# Redesigning a helical minibinder against a Roadblock/LAMTOR2 domain protein

## The starting design and how it sits

The target is the Roadblock/LAMTOR2 domain-containing protein from Syntrophoarchaeum, or possibly one domain of it. All the structures and rankings described here come from a structure prediction model; none has been measured in the laboratory.

Target sequence: MDLKEIKNILMDIHESIGEKSLGLAVGTIDGEVVVGTETAGKEFDAEIAVQGFSKALKDGKNIFNELDAGDLMYVMMASSEKIGLVMPVGERYLLGLAARWGLNLRRAMFEMRIAQNHLAEPLYG

The binder is a 63-residue helical minibinder.

Starting binder sequence: MSKLEEMLKAVEEVEDVNERAEKAMEMADEIKANPEKYKDDPKLDEIKDKLLQILDEKDRKNA

Modelled complex:
């Protein structure tokens, strides 16, 4: 596991998305943080975020399994102020983004899907 | 036809779904590494969407 490479991938996403990104993290599907972006203040807590992202992925996987609808690809969550976007990275990890409302969803999805494909080697290799 | 459209056409012509996704990733990496080459292409957003569709197709077929 190459933590420096993972961190660099996360920081690239954060910078590419810009001011609407609160932060990103890679975690385990059981809710443990592997690496999170360093952000100022209390706007992004990687430990809290990964715990919530892992629960969202588990519930989403269960729903689609019960519906015989194939494999879950991602979960998008929105509150009145914030957006969460989380996707699995293989069977054991997740990639999650916390963002402000007004996020460019096309850019965010492009960046995260590209990162999802690049994260396999540093996580599993 | 723009440079991005030429590149996308070459990716879309690959028959094997896994190889096509691999080429789509290479193209996405090229776009990200060279913003000055591509930032002004009016079809950039549409091309990104099509690259995402190619990646999603691989995941659906390999599920």
């Amino acid at each position: 596991m190459d933590l420096k490479e993972i961190k660099n991938i996360l920081m690239d996403i954060h910078e590419s998305i810009g001011e609407k990104s609160l932060g990103l993290a890679v975690g385990t599907i059981d809710g443990e943080v592997v690496v999170g972006t360093e952000t100022a203040g209390k706007e992004f807590d990687a430990e809290i975020a990964v715990q919530g992202f892992s629960k969202a992925l588990k519930d989403g996987k269960n729903i689609f399994n019960e519906l015989d609808a194939g494999d879950l690809m991602y979960v998008m969550m929105a509150s009145s102020e914030k957006i969460g976007l989380v996707m699995p990275v293989g069977e054991r990890y997740l990639l999650g983004l916390a963002a402000r409302w007004g996020l460019n969803l096309r850019r965010a999805m492009f960046e995260m899907r590209i990162a999802q494909n690049h994260l396999a080697e540093p996580l599993y290799g | 036809m723009s440079k991005l459209e030429e590149m996308l056409k070459a990716v879309e012509e690959v028959e094997d779904v896994n190889e096509r996704a691999e080429k789509a990733m290479e193209m996405a990496d090229e776009i990200k590494a060279n913003p000055e080459k591509y930032k002004d292409d009016p079809k950039l957003d549409e091309i990104k969407d099509k690259l995402l569709q190619i990646l999603d197709e691989k995941d659906r077929k390999n599920a």

In the predicted complex, two binder helices lie against a target helix that runs from about Arg106 to His118. This surface mixes greasy residues (Met109, Phe110, Ile114) with basic ones (Arg106, Arg107, Arg113), and Glu111 adds a negative charge.

From binder helix 2, Met25 and Ala28 rest on the greasy part, Asp29 hydrogen-bonds to target His118, and Lys32 forms salt bridges with target Asp12 and Glu111. From binder helix 3, Asp45 and Asp49 pair with target Arg106, while Asp56 and Asp59 pair with target Arg113. Between these charges, Lys48 and Leu52 cover target Phe110, and Leu55 hydrogen-bonds to Arg113 through its backbone. Ala63, at the binder's C-terminus, touches target Asp71.

Each candidate below changes the reference, meaning the best-ranked design up to that point. The starting design is the first reference.

## K48M on helix 3

The mutation K48M replaces a lysine whose side chain lies along target Phe110. Methionine is also long and flexible, but carries no charge.

The candidate ranks about the same, so the reference stays as it is. Met48 keeps the contact with Phe110 and adds Arg106 and Arg107, while binder Lys32 loses its own contact with Phe110. The likely reading is that a long, flexible side chain suffices here, with or without the charge.

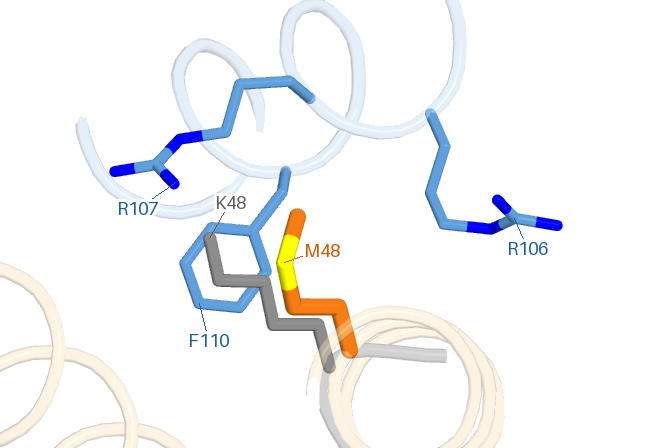
Close-up of K48M, with the old side chain in gray, the new one in orange, and target residues Arg106, Arg107 and Phe110 in blue. Each close-up shows one of several predicted models, with close polar atoms joined by dashes; the text counts only contacts that most of the models share.

## L52I on helix 3

Leu52 sits in the middle of the interface, against target Met109, Phe110 and Arg113. L52I keeps the side chain the same size and equally greasy, but moves its branch point closer to the backbone.

The ranking barely moves, and the reference is unchanged. Ile52 still meets Met109 and Phe110 but no longer reaches Arg113. Because the greasy contacts survive, losing the arginine contact probably costs little in this setting.

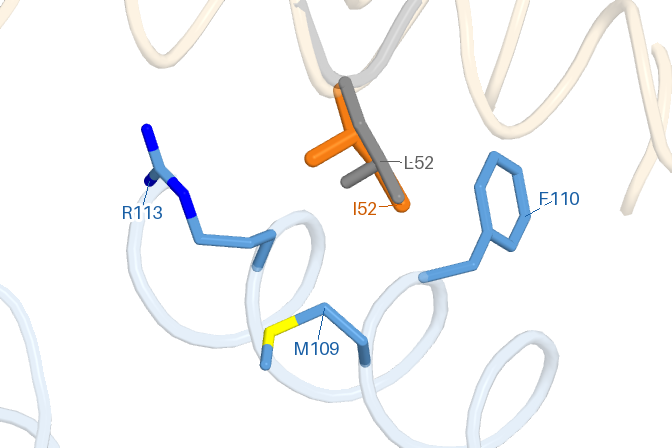
Close-up of L52I, with target residues Met109, Phe110 and Arg113.

## L52P on helix 3

The same leucine, with the same three target neighbours, is now replaced by proline. L52P is a more drastic change on paper, since proline is compact and rigid and usually fits poorly inside a helix.

Even so, this candidate also ranks level with the reference, which carries on unaltered. Pro52 touches Phe110 and Arg113 but not Met109, and the neighbouring binder residue Leu51 picks up Phe110. That extra contact may compensate in part, though the contacts do not show why the helix tolerates proline.

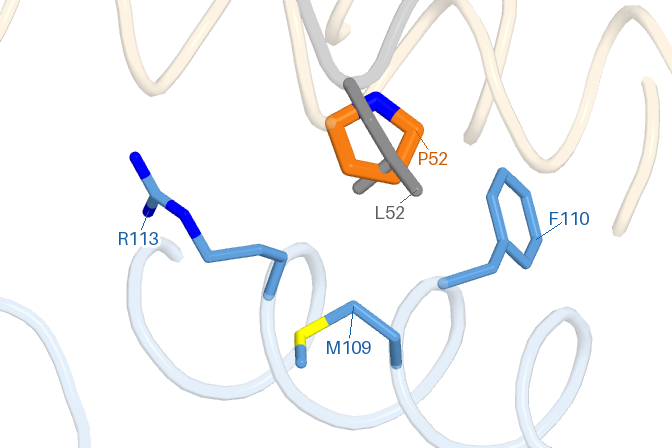
Close-up of L52P, with target residues Met109, Phe110 and Arg113.

## A28R on helix 2

Ala28 is a small residue facing target Phe110 and Ile114. A28R puts a long, positively charged side chain in its place.

This candidate ranks far worse, and the reference is kept. The model gives no reliable placement for the variant, so there are no new contacts to interpret. The likely problem is that a bulky, charged side chain does not suit a spot where a small one lies against greasy residues.

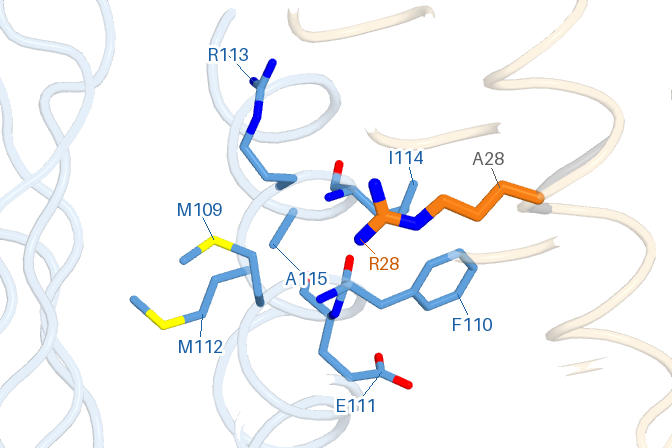
Close-up of A28R, with the variant laid onto the earlier design's pose and target residues Met109, Phe110, Glu111, Met112, Arg113, Ile114 and Ala115 drawn.

## D45E on helix 3

In the reference, Asp45 touches target Arg106 and forms a salt bridge with it. D45E preserves the negative charge on a side chain one carbon longer.

The outcome is a ranking about equal to the reference, which remains in place. Glu45 still touches Arg106, although the salt bridge is no longer seen. Keeping a negative charge near the arginine may be enough here.

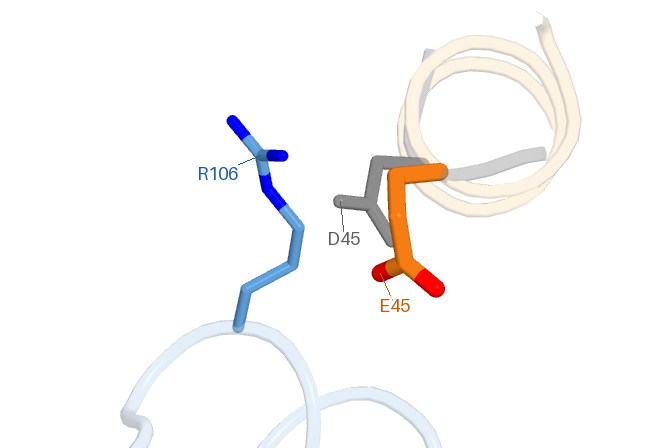
Close-up of D45E, with target residue Arg106.

## L55Y on helix 3

Leu55 is recorded at the interface through its backbone, which hydrogen-bonds to target Arg113. L55Y leaves the backbone chemistry alone but introduces a larger, aromatic side chain with a polar hydroxyl.

The candidate ranks far worse, and the reference holds. The model cannot settle on a pose, so the fate of the backbone hydrogen bond is unknown. The extra bulk is a plausible cause.

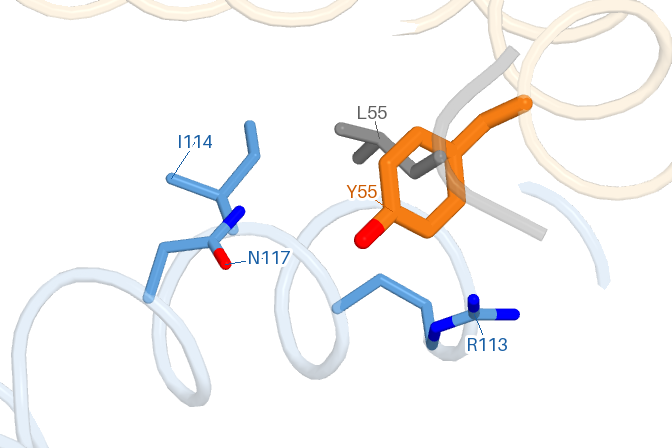
Close-up of L55Y, with target residues Arg113, Ile114 and Asn117.

## D49W on helix 3

Asp49 also contacts target Arg106 and forms a salt bridge with it. D49W gives up that charge pair for the largest aromatic side chain available.

This candidate ranks better and becomes the new reference. Trp49 covers both Arg106 and Met109. Nearby, binder Asp45 leaves Arg106, forming a salt bridge with Arg107 and a hydrogen bond with Asn104, while Leu52 loses its contact with Phe110. A broad aromatic surface can lie against both a greasy methionine and an arginine side chain, which probably outweighs the lost salt bridge.

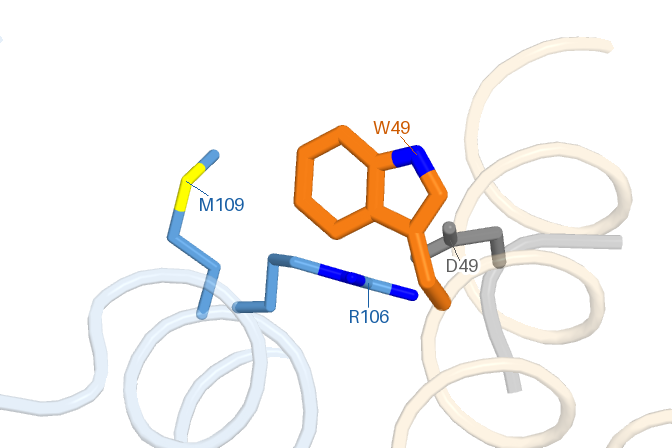
Close-up of D49W, with target residues Arg106 and Met109.

## D45S on helix 3

With Trp49 in place, Asp45 now has a salt bridge to target Arg107 and a hydrogen bond to target Asn104. D45S leaves a small polar side chain with no charge.

The candidate ranks worse, so the Trp49 design remains the reference. No trustworthy pose is available for comparison. The simplest inference is that serine cannot replace the negative charge facing the arginines, which fits with glutamate having been tolerated at this position earlier.

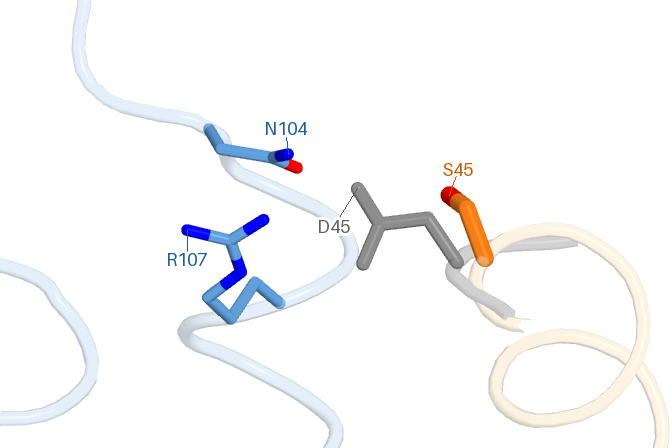
Close-up of D45S, with target residues Asn104 and Arg107.

## K58M on helix 3

Lys58 has no steady contact with the target. K58M removes its positive charge and substitutes a flexible, greasy side chain.

The result ranks better, and this candidate takes over as the reference, now carrying both Trp49 and Met58. The visible changes are modest: Met58 only grazes target Arg113, and binder Asp56 loses its salt bridge with that same arginine. These contacts do not explain the gain. Removing a positive charge from the neighbourhood of Arg113 may help, but that is tentative.

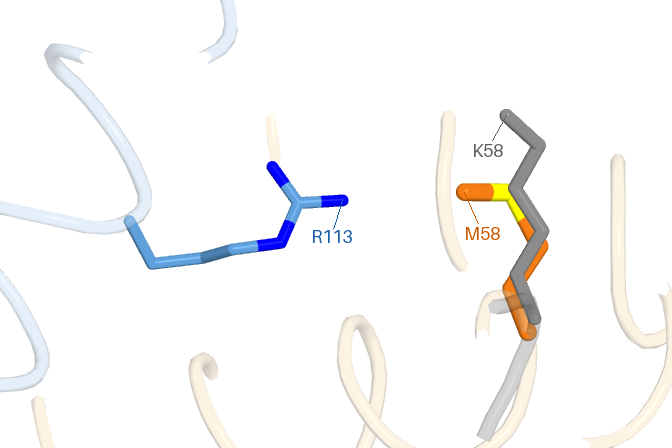
Close-up of K58M, with target residue Arg113.

## D29Y on helix 2

Asp29 hydrogen-bonds to target His118. D29Y exchanges a short, charged side chain for a large aromatic one.

This one ranks worse, and the reference stands. Tyr29 contacts target Ile114 instead, and the hydrogen bond to His118 is gone. The new greasy contact apparently does not make up for the lost polar one.

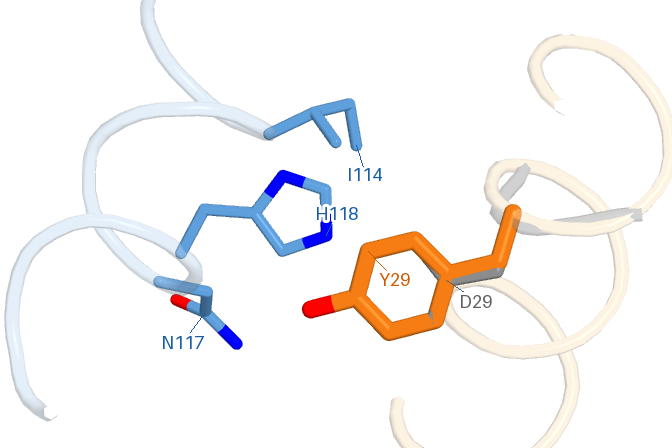
Close-up of D29Y, with target residues Ile114, Asn117 and His118.

## D45S again, with Met58 present

D45S is now tried on the reference that includes Met58. Asp45 has the same partners as before, a salt bridge to target Arg107 and a hydrogen bond to target Asn104.

Here the candidate ranks far worse, and the reference does not change. Once more the model offers no dependable pose. The loss of negative charge remains the likeliest cause, but the contacts do not say why the drop is larger in this background.

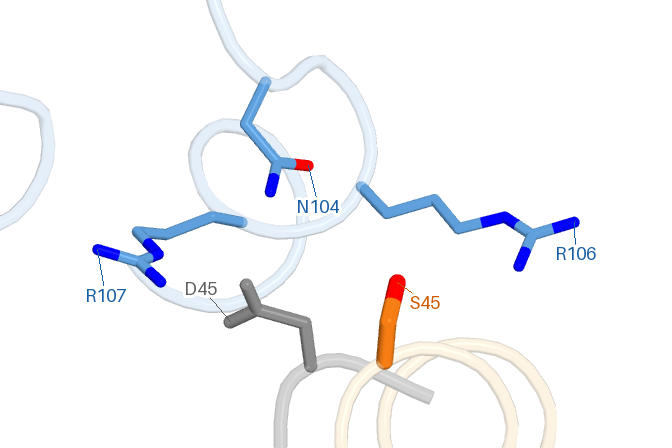
Close-up of D45S in the Met58 background, with target residues Asn104, Arg106 and Arg107.

## A63Y at the C-terminus

Ala63 is the binder's last residue, lying in a loop against target Asp71. A63Y adds a large aromatic side chain at this edge of the interface.

The candidate ranks far worse, leaving the reference as it was. Tyr63 still touches Asp71, just as alanine does, so the listed contacts do not account for so large a drop.

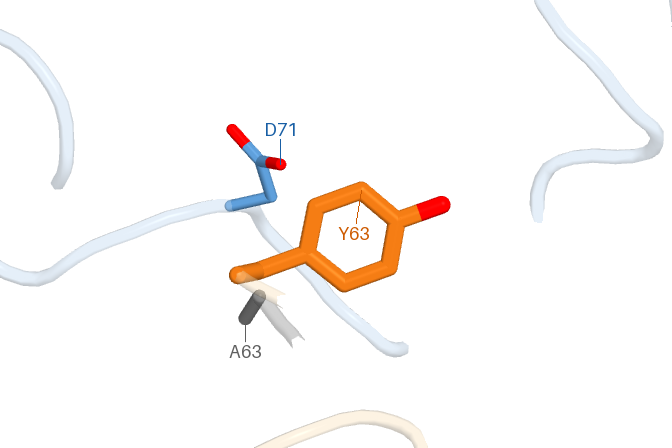
Close-up of A63Y, with target residue Asp71.

## L55I on helix 3

In the current reference, Leu55 makes contact with target Arg113. L55I is a conservative change, equal in size and greasiness but branched nearer the backbone.

It ranks worse, and the reference is retained. Ile55 touches Arg113 as leucine did, so the contact list reveals no obvious loss. The different side-chain shape may fit less well.

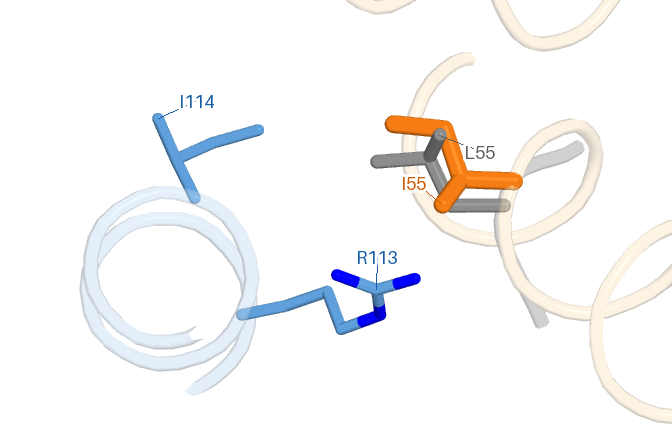
Close-up of L55I, with target residues Arg113 and Ile114.

## A28Y on helix 2

Ala28 still faces target Phe110 and Ile114. A28Y offers those greasy neighbours an aromatic partner, without the charge that arginine brought to this position.

The candidate ranks far worse, and the reference persists. There is no reliable pose to examine. Since large side chains rank far worse here both with and without a charge, limited space is the likely common cause.

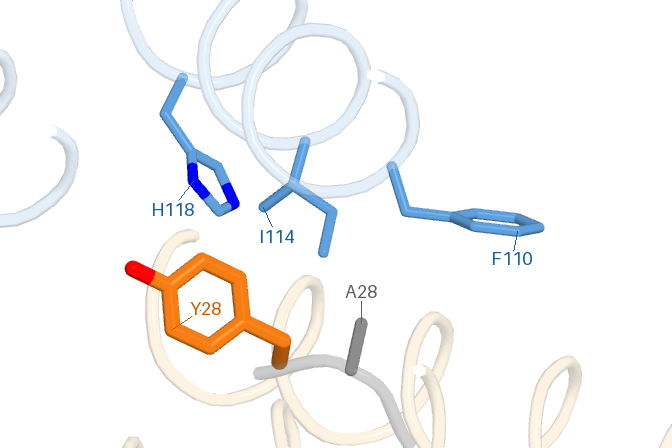
Close-up of A28Y, with target residues Phe110, Ile114 and His118.

## L52V on helix 3

In the present reference, Leu52 touches target Met109 and Arg113 but not Phe110. L52V shortens this central side chain while keeping it greasy.

The candidate ranks far better and becomes the reference. Val52 contacts Met109, Phe110 and Arg113. Around it, binder Met25 gains His118, Lys32 trades Ile114 for Phe110, and Leu55 regains its backbone hydrogen bond to Arg113, whereas Lys48 loses a salt bridge with Glu111 and Leu51 loses Phe110. The smaller side chain may let the helices settle differently, though the mixed gains and losses do not fully explain the size of the improvement.

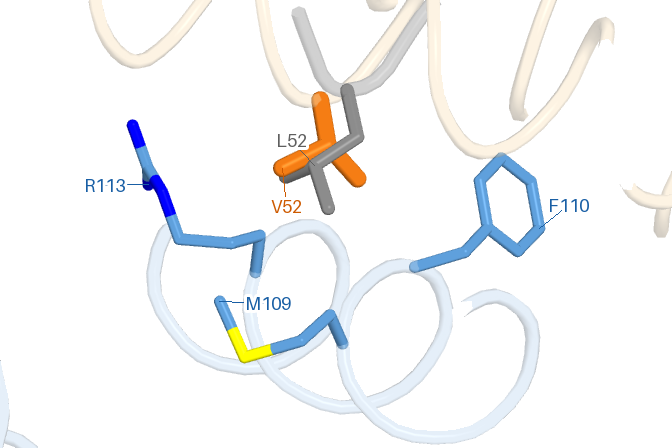
Close-up of L52V, with target residues Met109, Phe110 and Arg113.

## V52F on helix 3

Val52 now touches target Met109, Phe110 and Arg113. V52F fills the same position with a much larger aromatic side chain.

This candidate ranks better again and replaces the reference. Phe52 meets the same three target residues. Lys48 recovers its salt bridge with Glu111 and Leu51 its contact with Phe110, while Met25 loses His118, Leu55 loses its backbone hydrogen bond and Asp56 loses Met73. A larger aromatic surface against Met109 and Phe110 is a reasonable explanation.

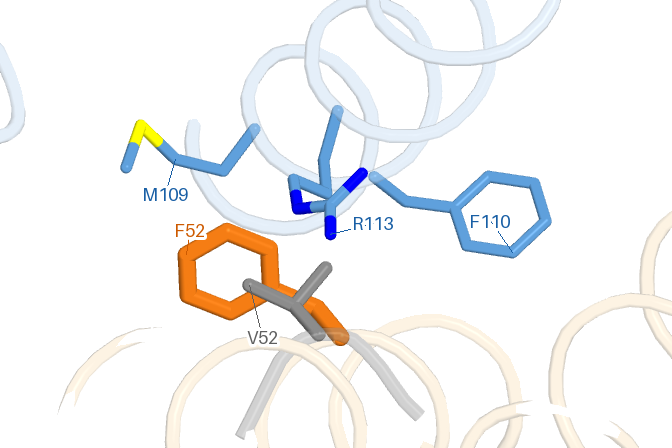
Close-up of V52F, with target residues Met109, Phe110 and Arg113.

## The final design

The overall best is this last candidate, which differs from the starting design by D49W, L52F and K58M. It ranks far better than the start, and its interface is predicted with confidence.

Final binder sequence: MSKLEEMLKAVEEVEDVNERAEKAMEMADEIKANPEKYKDDPKLDEIKWKLFQILDEMDRKNA

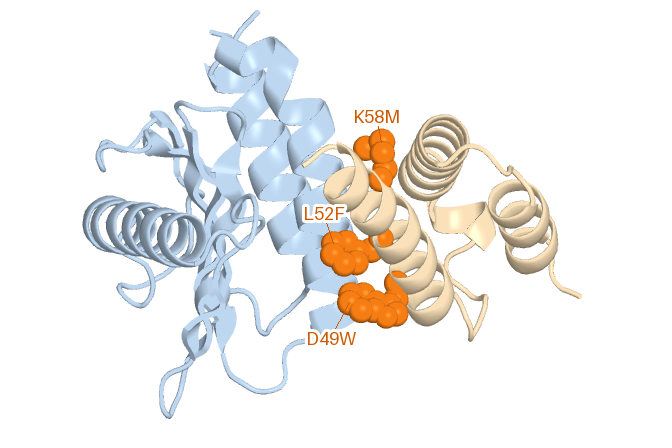
The whole final complex, with the target in pale blue, the binder in pale orange, and the side chains that differ from the start as orange spheres.

## What this target wants from a binder

The predictions favor a greasy, partly aromatic centre flanked by well-placed charges. At position 49, tryptophan is preferred to aspartate, covering target Arg106 and Met109. Position 52 wants a greasy side chain against Met109, Phe110 and Arg113, and phenylalanine ranks best in the later background. Size alone is not the rule there: valine also outranks leucine, while isoleucine and proline merely match it in the starting design.

Charge matters around that centre. Position 45 should stay negative near the target arginines; aspartate and glutamate rank alike in the starting design, whereas serine falls behind in both later tests. Asp29, facing His118, is worth keeping over tyrosine. Lys32, facing Asp12 and Glu111, and Asp59, facing Arg113, look well matched in charge, but neither was varied. Position 48 accepts lysine or methionine, at least in the starting design.

Space is limited elsewhere. Position 28 should remain small, since arginine and tyrosine both rank far worse. Position 55 favors leucine over isoleucine and, more strongly, over tyrosine. Alanine is preferred to tyrosine at position 63, and methionine to lysine at position 58, though the contacts explain neither preference well.

The broader lesson is to add greasy surface where the target offers Met109 and Phe110, keep negative charge near its arginines, and avoid bulk where the helices already sit close. Background matters too: position 52 shows that a site indifferent to change in one design can respond strongly in another.